Student: The target is small ribosomal subunit protein eS24 from Methanothermobacter.

Target sequence: MEIKITDEKENPLLSRTEIKFECLYHGEPTPKILEVKKKLVAMLNSDKDLLVVDALKPYFGEGKAKGYAKLYQDKKALEEIEQKHVIEKNLEEKMETEGEE

Starting nanobody, numbered sequentially like the target: QVQLQESGGGLVQAGGSLRLSCAASGISLSDYNVAWYRQTPGKQRERIAIIYSNGYTNYVDSVKGRFTISRDDAKNTMYLQMNSLIPEDTAVYYCNLQRYSRGRREFFWGRGTQVTVSS

In silico complex, binder last:
Amino acid sequence: MEIKITDEKENPLLSRTEIKFECLYHGEPTPKILEVKKKLVAMLNSDKDLLVVDALKPYFGEGKAKGYAKLYQDKKALEEIEQKHVIEKNLEEKMETEGEE
Amino acid sequence: QVQLQESGGGLVQAGGSLRLSCAASGISLSDYNVAWYRQTPGKQRERIAIIYSNGYTNYVDSVKGRFTISRDDAKNTMYLQMNSLIPEDTAVYYCNLQRYSRGRREFFWGRGTQVTVSS
């Protein structure tokens, strides 16, 4: 899978950078949030504990998706500002909850 | 100790060009993402360009196509090429280094260099 950042905007009021991107996955299933997060963290030379992927919206029939992510100044800002359901989508799953284990 | 020193600012006529430089000491530039900010009196400092350690760049709309950010990690120096300058580009320009360490984003700032664009 390949990620192309299409826009990046600082939001100082919310202590974060807001990132729009496209995810390209020709011939593959739509990537999971955690796979996208891992790649974005590496691309942005950032910290997995400070970045959340908020949304990933597939384009019908095109093998690509539009995405939105947020990169916070520090953990305190993320925990105080970000919605709990977004935080939970970005947590690593426990081993016993990952299916066929 | 990290030190950043901007140079290349000055007075220029509208339509002209300037190249800003920022020399870093006390660190290796390759460990950082690099940005240029600018500030006019009475306004907050704004980021106008960034170049990440992997070479990805981003610009605010007001400078896209006119300004080019670059880095030379071997010389520990970063640059901002400013073309087609307009009076609205008049500001103090700051170089900035950014990295993530210990669960937070760390910033280092230069002292600033004045750019004045006259009509």

Tutor: All the structures and outcomes here are computed predictions, and none has been confirmed by experiment.

Student: In the nanobody's CDR3 loop, Phe107 only grazes the target's Gln73. After mutating Phe107 to Asp, does predicted binding go down?

Tutor: No, it goes up sharply, and this becomes the working design. Asp107 makes no lasting contact with the target. Elsewhere, the binder's framework residue Tyr37 gains a hydrogen bond and packing with target Glu10, while binder Tyr100 loses touch with target Asp47. The benefit may be indirect, with removal of a bulky ring letting the binder settle differently.

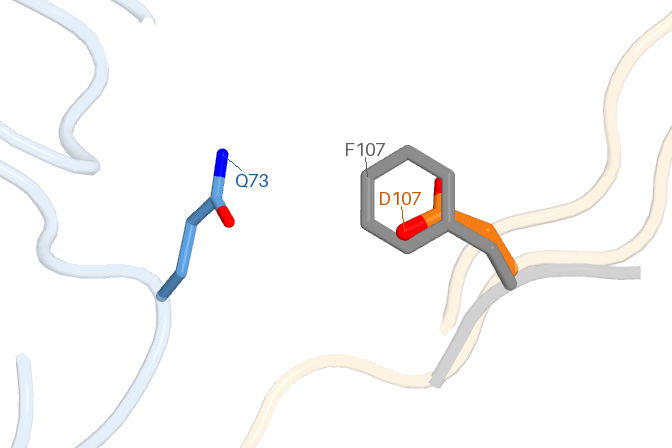
Phe107 to Asp near target Gln73, with the old side chain in gray, the new one in orange and target residues in blue. Only one of the repeated predictions is pictured each time, with dashes for its possible hydrogen bonds; the description keeps to bonds found in a majority of the models.

Student: In CDR3, Tyr100 packs against target Ser46, Leu50 and Leu71. Binder Arg105 forms a salt bridge with target Glu10, and meets target Gln73 through packing and a backbone hydrogen bond. What's the verdict on Tyr100 to Val with Arg105 to Asn?

Tutor: Very unfavorable: predicted binding is much weaker, and we keep the working design. No reliable pose emerges. Valine has less reach than tyrosine and asparagine has no charge, so either loss could be responsible.

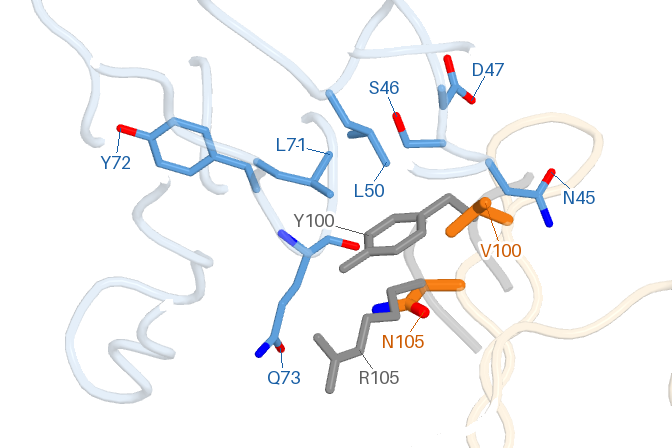
Tyr100 to Val and Arg105 to Asn, with target Ser46, Leu50, Leu71 and Gln73.

Student: Gain, loss or no change from Tyr100 to Ile alone, at that same patch of target Ser46, Leu50 and Leu71?

Tutor: A large predicted loss, again without a trustworthy pose, so Tyr100 stays. Isoleucine is hydrophobic enough to suit leucines, which suggests that the patch also needs the length or flat shape of the ring.

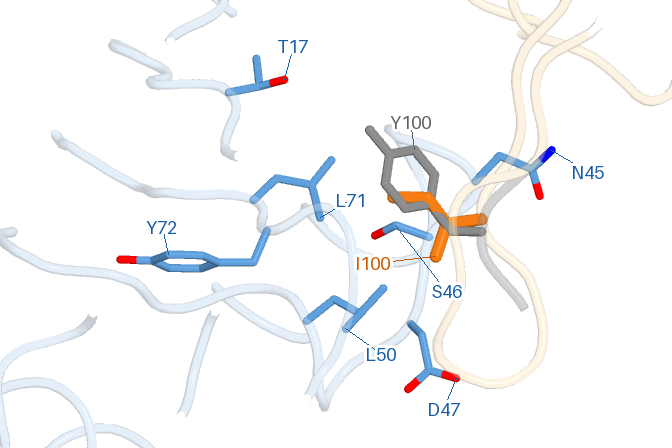
Tyr100 to Ile, with target Ser46, Asp47, Leu50 and Leu71.

Student: Asp31 in CDR1 brushes target Asn45, and Ser53 in CDR2 hydrogen-bonds to it. What's the predicted effect of Asp31 to Thr with Ser53 to Ala?

Tutor: Positive. Both mutations enter the working design. Thr31 hydrogen-bonds to target Asn45 through its own backbone, and Ala53 packs against that residue. The hydrogen bond has in effect moved between loops, perhaps giving a snugger fit, but neither mutation can be credited separately.

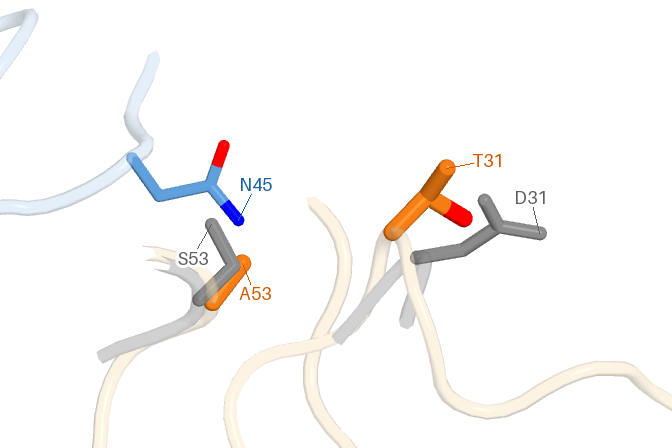
Asp31 to Thr and Ser53 to Ala around target Asn45.

Student: Tyr32 in CDR1 has only slight contact with target Asn45, and Asn54 in CDR2 hydrogen-bonds to the backbone of target Met43. Does Tyr32 to Val with Asn54 to Ser weaken or strengthen binding?

Tutor: It strengthens predicted binding, and both are carried forward. Val32 remains marginal, and binder Asn33 stops packing on target Asn45. Ser54 keeps the hydrogen bond and now also packs against Met43. Its shorter side chain may let the loop approach more closely, though Val32 could contribute too.

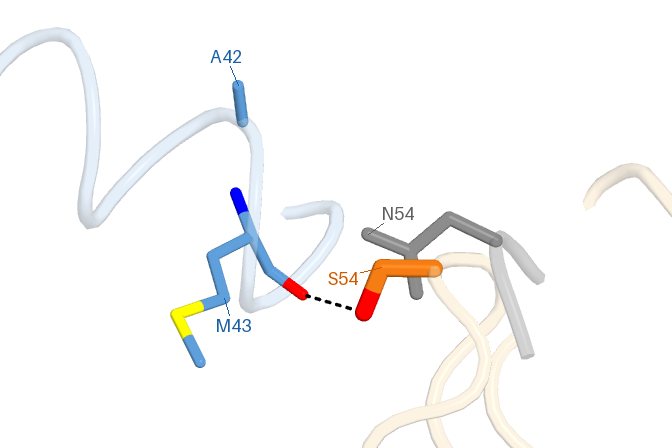
Asn54 to Ser beside target Ala42 and Met43.

Student: Tyr56 in CDR2 rests on target Ile5. Would you class Tyr56 to Glu as affinity-enhancing, affinity-reducing or neutral?

Tutor: Strongly affinity-reducing in the prediction, with no dependable pose, so it is dropped. Glutamate is a poor partner for a hydrophobic isoleucine, and it probably brings negative charge close to target Glu8 as well.

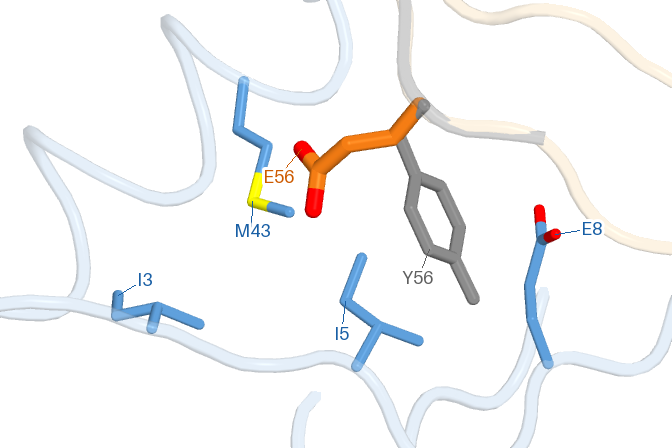
Tyr56 to Glu, with target Ile3, Ile5, Glu8 and Met43.

Student: Asn33 in CDR1 hydrogen-bonds to the backbone of target Leu44. Tyr52 in CDR2 packs on target Glu8 and Leu44, and hydrogen-bonds to Glu8. After Asn33 to Ala and Tyr52 to Leu, does predicted binding fall?

Tutor: No, it rises, and the working design takes both. Ala33 has no stable contact, while Leu52 keeps the packing without the hydrogen bond. Binder Ala53 shifts from target Asn45 to Leu44, and binder Ser54 gains a backbone-to-backbone hydrogen bond with target Met43. At target Glu10, the binder's Tyr37 and Arg47 lose packing, but Arg47 gains a salt bridge. Smaller side chains may let CDR2 seat better, outweighing the lost bonds.

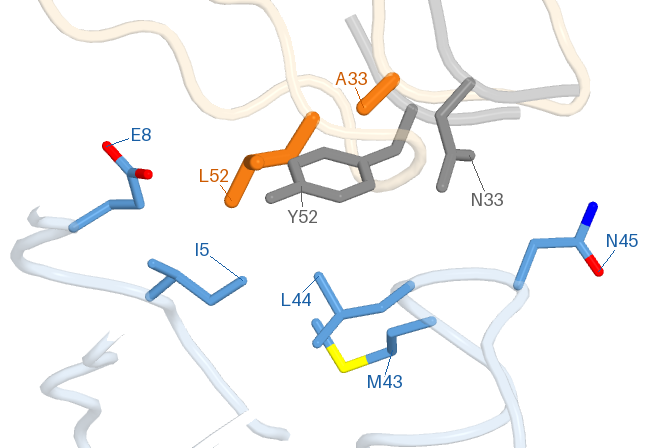
Asn33 to Ala and Tyr52 to Leu, with target Glu8, Met43, Leu44 and Asn45.

Student: So binder Ser54 lies against target Met43, while binder Arg105 still holds target Glu10 and Gln73. What's the verdict on Ser54 to Leu with Arg105 to Asn?

Tutor: Unfavorable: predicted binding is weaker, and neither is kept. The nanobody adopts a different pose. Leu54 lies along target Ile5 to Glu8, with its backbone hydrogen-bonded to Glu8, and Asn105 just skims target Val41 and Ala42. Crowding at Met43, loss of the salt bridge, or both could have displaced it.

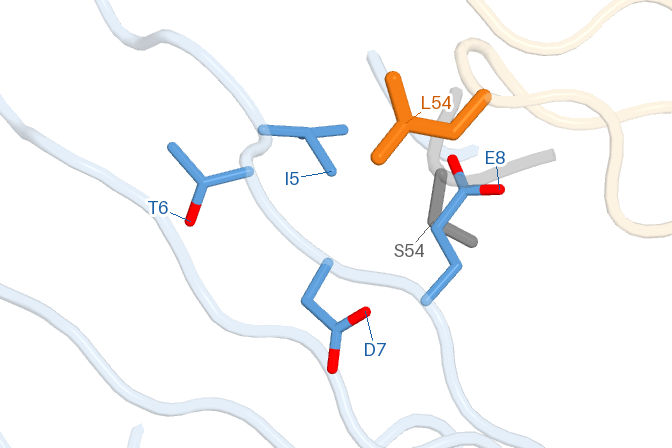
Ser54 to Leu, with target Ile5, Thr6, Asp7 and Glu8.

Student: In the working design, Tyr56 packs along the target strand from Ile5 to Glu8 and hydrogen-bonds to the backbone of Thr6. Binder Ser54 sits on target Met43. Gain, loss or no change from Ser54 to Asp with Tyr56 to Phe?

Tutor: A heavy predicted loss, so we discard the pair. The pose is too uncertain to read contacts from. Aspartate puts a charge beside a methionine and near an acidic strand, while phenylalanine lacks tyrosine's hydroxyl. This variant alone can't tell us which matters.

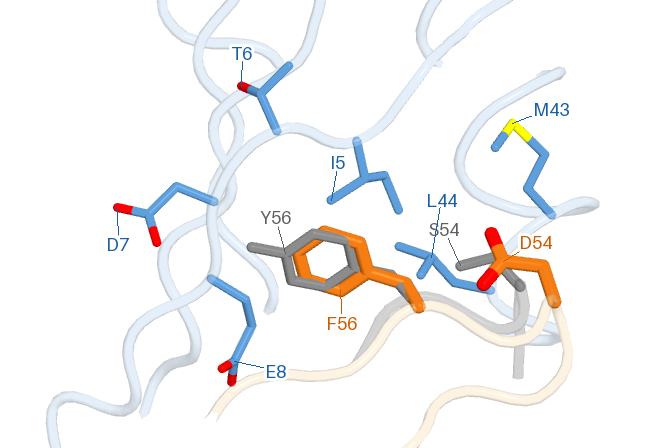
Ser54 to Asp and Tyr56 to Phe, with target Ile5 to Glu8, Met43 and Leu44.

Student: Binder Ala53 packs on target Leu44, with Tyr56 on the strand as before. What's the predicted effect of Ala53 to Ser with Tyr56 to Phe?

Tutor: Neutral, and the working design stands. Phe56 keeps all the strand packing but loses the bond to target Thr6. Ser53 hydrogen-bonds to the backbone of target Leu44 and packs on Leu44 and Asn45, while binder Thr31 loses its bond to Asn45. Unless the mutations offset each other, the ring matters more than its hydroxyl. That makes Asp54 the likelier cause of the previous loss.

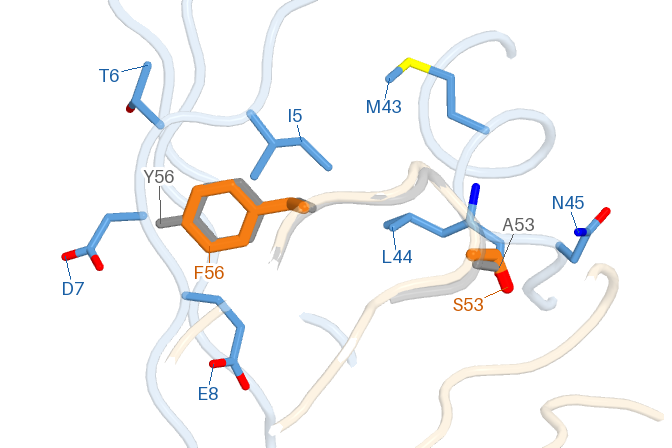
Ala53 to Ser and Tyr56 to Phe, with target Ile5 to Glu8, Leu44 and Asn45.

Student: Gly103 in CDR3 uses its backbone to hydrogen-bond with target Asp47 and with the backbone of target Lys75. Does Gly103 to Arg, together with Tyr56 to Arg at the strand, weaken or strengthen binding?

Tutor: It greatly weakens predicted binding and leaves no convincing pose, so neither is adopted. Arginine might seem suited to these acidic surroundings, but it removes the ring at 56. At 103, the loop may need glycine's small size or flexibility. The two effects can't be separated here.

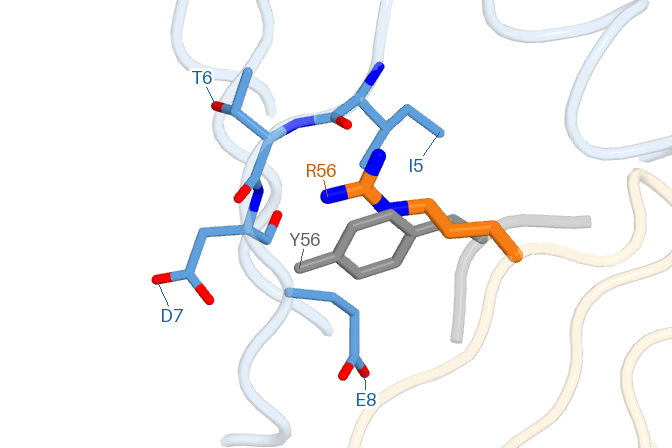
Tyr56 to Arg, with target Ile5, Thr6, Asp7 and Glu8.

Student: How would you classify Tyr56 to Met on its own, replacing the ring that covers target Ile5 to Glu8?

Tutor: As sharply affinity-reducing in the model, so Tyr56 remains. The pose shifts, and Met56 ends up against target Leu50. Binder Arg47 loses its salt bridge to target Glu10, and binder Asn58 loses a hydrogen bond to target Glu8. A flexible hydrophobic chain apparently cannot stand in for a flat ring on this strand.

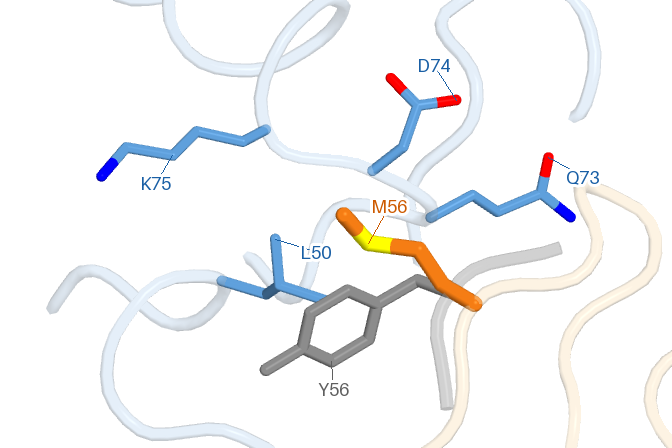
Tyr56 to Met, with target Leu50, Gln73, Asp74 and Lys75.

Student: Asn58 in CDR2 hydrogen-bonds to both the backbone and side chain of target Glu8, next to where Tyr56 lies. After Tyr56 to Glu and Asn58 to Trp, does predicted binding go down?

Tutor: Yes, a long way, with no credible pose, and the pair is set aside. Glu56 already caused a large loss alone in an earlier design, so we learn little about Trp58, although such a bulky ring is unlikely to reproduce asparagine's two bonds.

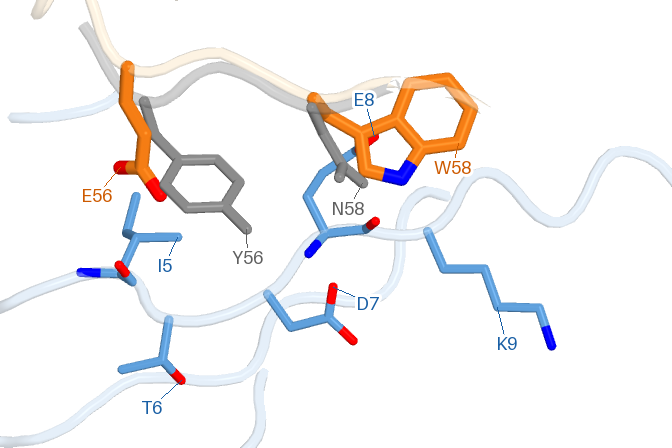
Tyr56 to Glu and Asn58 to Trp, with target Ile5 to Lys9.

Student: Arg104 in CDR3 packs against target Asp74, and binder Asn58 has those two bonds to target Glu8. What's the verdict on Asn58 to His with Arg104 to Gln?

Tutor: Very unfavorable: binding is expected to be far weaker, so the working design is unchanged. His58 keeps only the bond to Glu8's backbone, and Gln104 makes just glancing contact with target Leu50, Gln73 and Asp74. The missing hydrogen bond and the loss of a positive charge near Asp74 are both plausible causes.

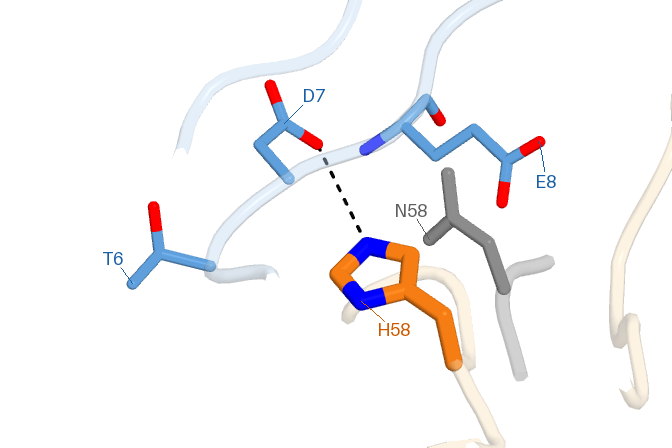
Asn58 to His beside target Thr6, Asp7 and Glu8.

Student: Binder Arg104 rests on target Asp74, and Arg105 engages target Glu10 and Gln73. Gain, loss or no change from Arg104 to His with Arg105 to Gln?

Tutor: A large predicted loss with no well-defined pose, so both arginines stay. The pair removes two long, positive side chains facing acidic residues, which probably costs both attraction and reach.

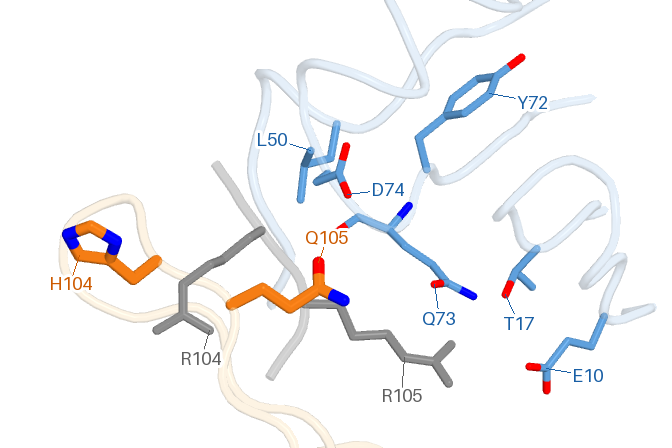
Arg104 to His and Arg105 to Gln, with target Glu10, Gln73 and Asp74.

Student: Binder Tyr56 covers the target's Ile5 to Glu8 strand, and binder Tyr100 covers its Ser46, Leu50 and Leu71. What's the predicted effect of Tyr56 to Asn with Tyr100 to Met?

Tutor: Strongly negative, and neither is retained. The model cannot place the nanobody with confidence. Both aromatic rings are gone, and the earlier single mutations suggest that losing either could be enough.

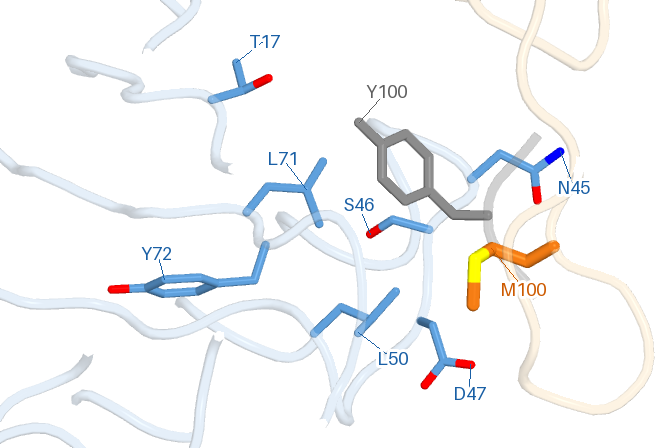
Tyr100 to Met, with target Ser46, Asp47, Leu50 and Leu71.

Student: Which design comes out best overall?

Tutor: The working design, which carries Asp31 to Thr, Tyr32 to Val, Asn33 to Ala, Tyr52 to Leu, Ser53 to Ala, Asn54 to Ser and Phe107 to Asp. It is predicted to bind far better than the starting nanobody, with a confidently modelled interface.

Its sequence: QVQLQESGGGLVQAGGSLRLSCAASGISLSTVAVAWYRQTPGKQRERIAIILASGYTNYVDSVKGRFTISRDDAKNTMYLQMNSLIPEDTAVYYCNLQRYSRGRREDFWGRGTQVTVSS

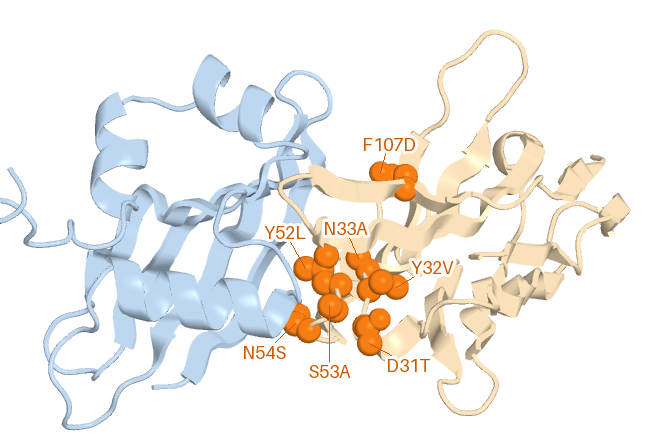
The final complex, with the target in pale blue, the binder in pale orange and side chains that differ from the start as orange spheres.

Student: So what does this target want from a binder?

Tutor: The predictions favor two aromatic anchors. Binder position 56 needs a ring along target Ile5 to Glu8, with tyrosine or apparently phenylalanine serving. Position 100 favors tyrosine against target Ser46, Leu50 and Leu71.

Around target Met43, Leu44 and Asn45, they favor compact side chains, such as the binder's Thr31, Leu52, Ala53 and Ser54, which allow packing and backbone hydrogen bonds. At binder position 107, aspartate is preferred to phenylalanine, probably for indirect reasons.

The target's acidic residues are met by positive or hydrogen-bonding partners on the binder: Arg47 and Asn58 at Glu8, Tyr37, Arg47 and Arg105 at Glu10, and Arg104 at Asp74. The backbone of binder Arg102 and Gly103 bonds to target Asp47.

The predictions argue against replacing either anchor with a nonaromatic side chain. They also discourage bulk or negative charge at 54 and giving up Asn58, Gly103, Arg104 or Arg105, though that evidence comes only from paired mutations.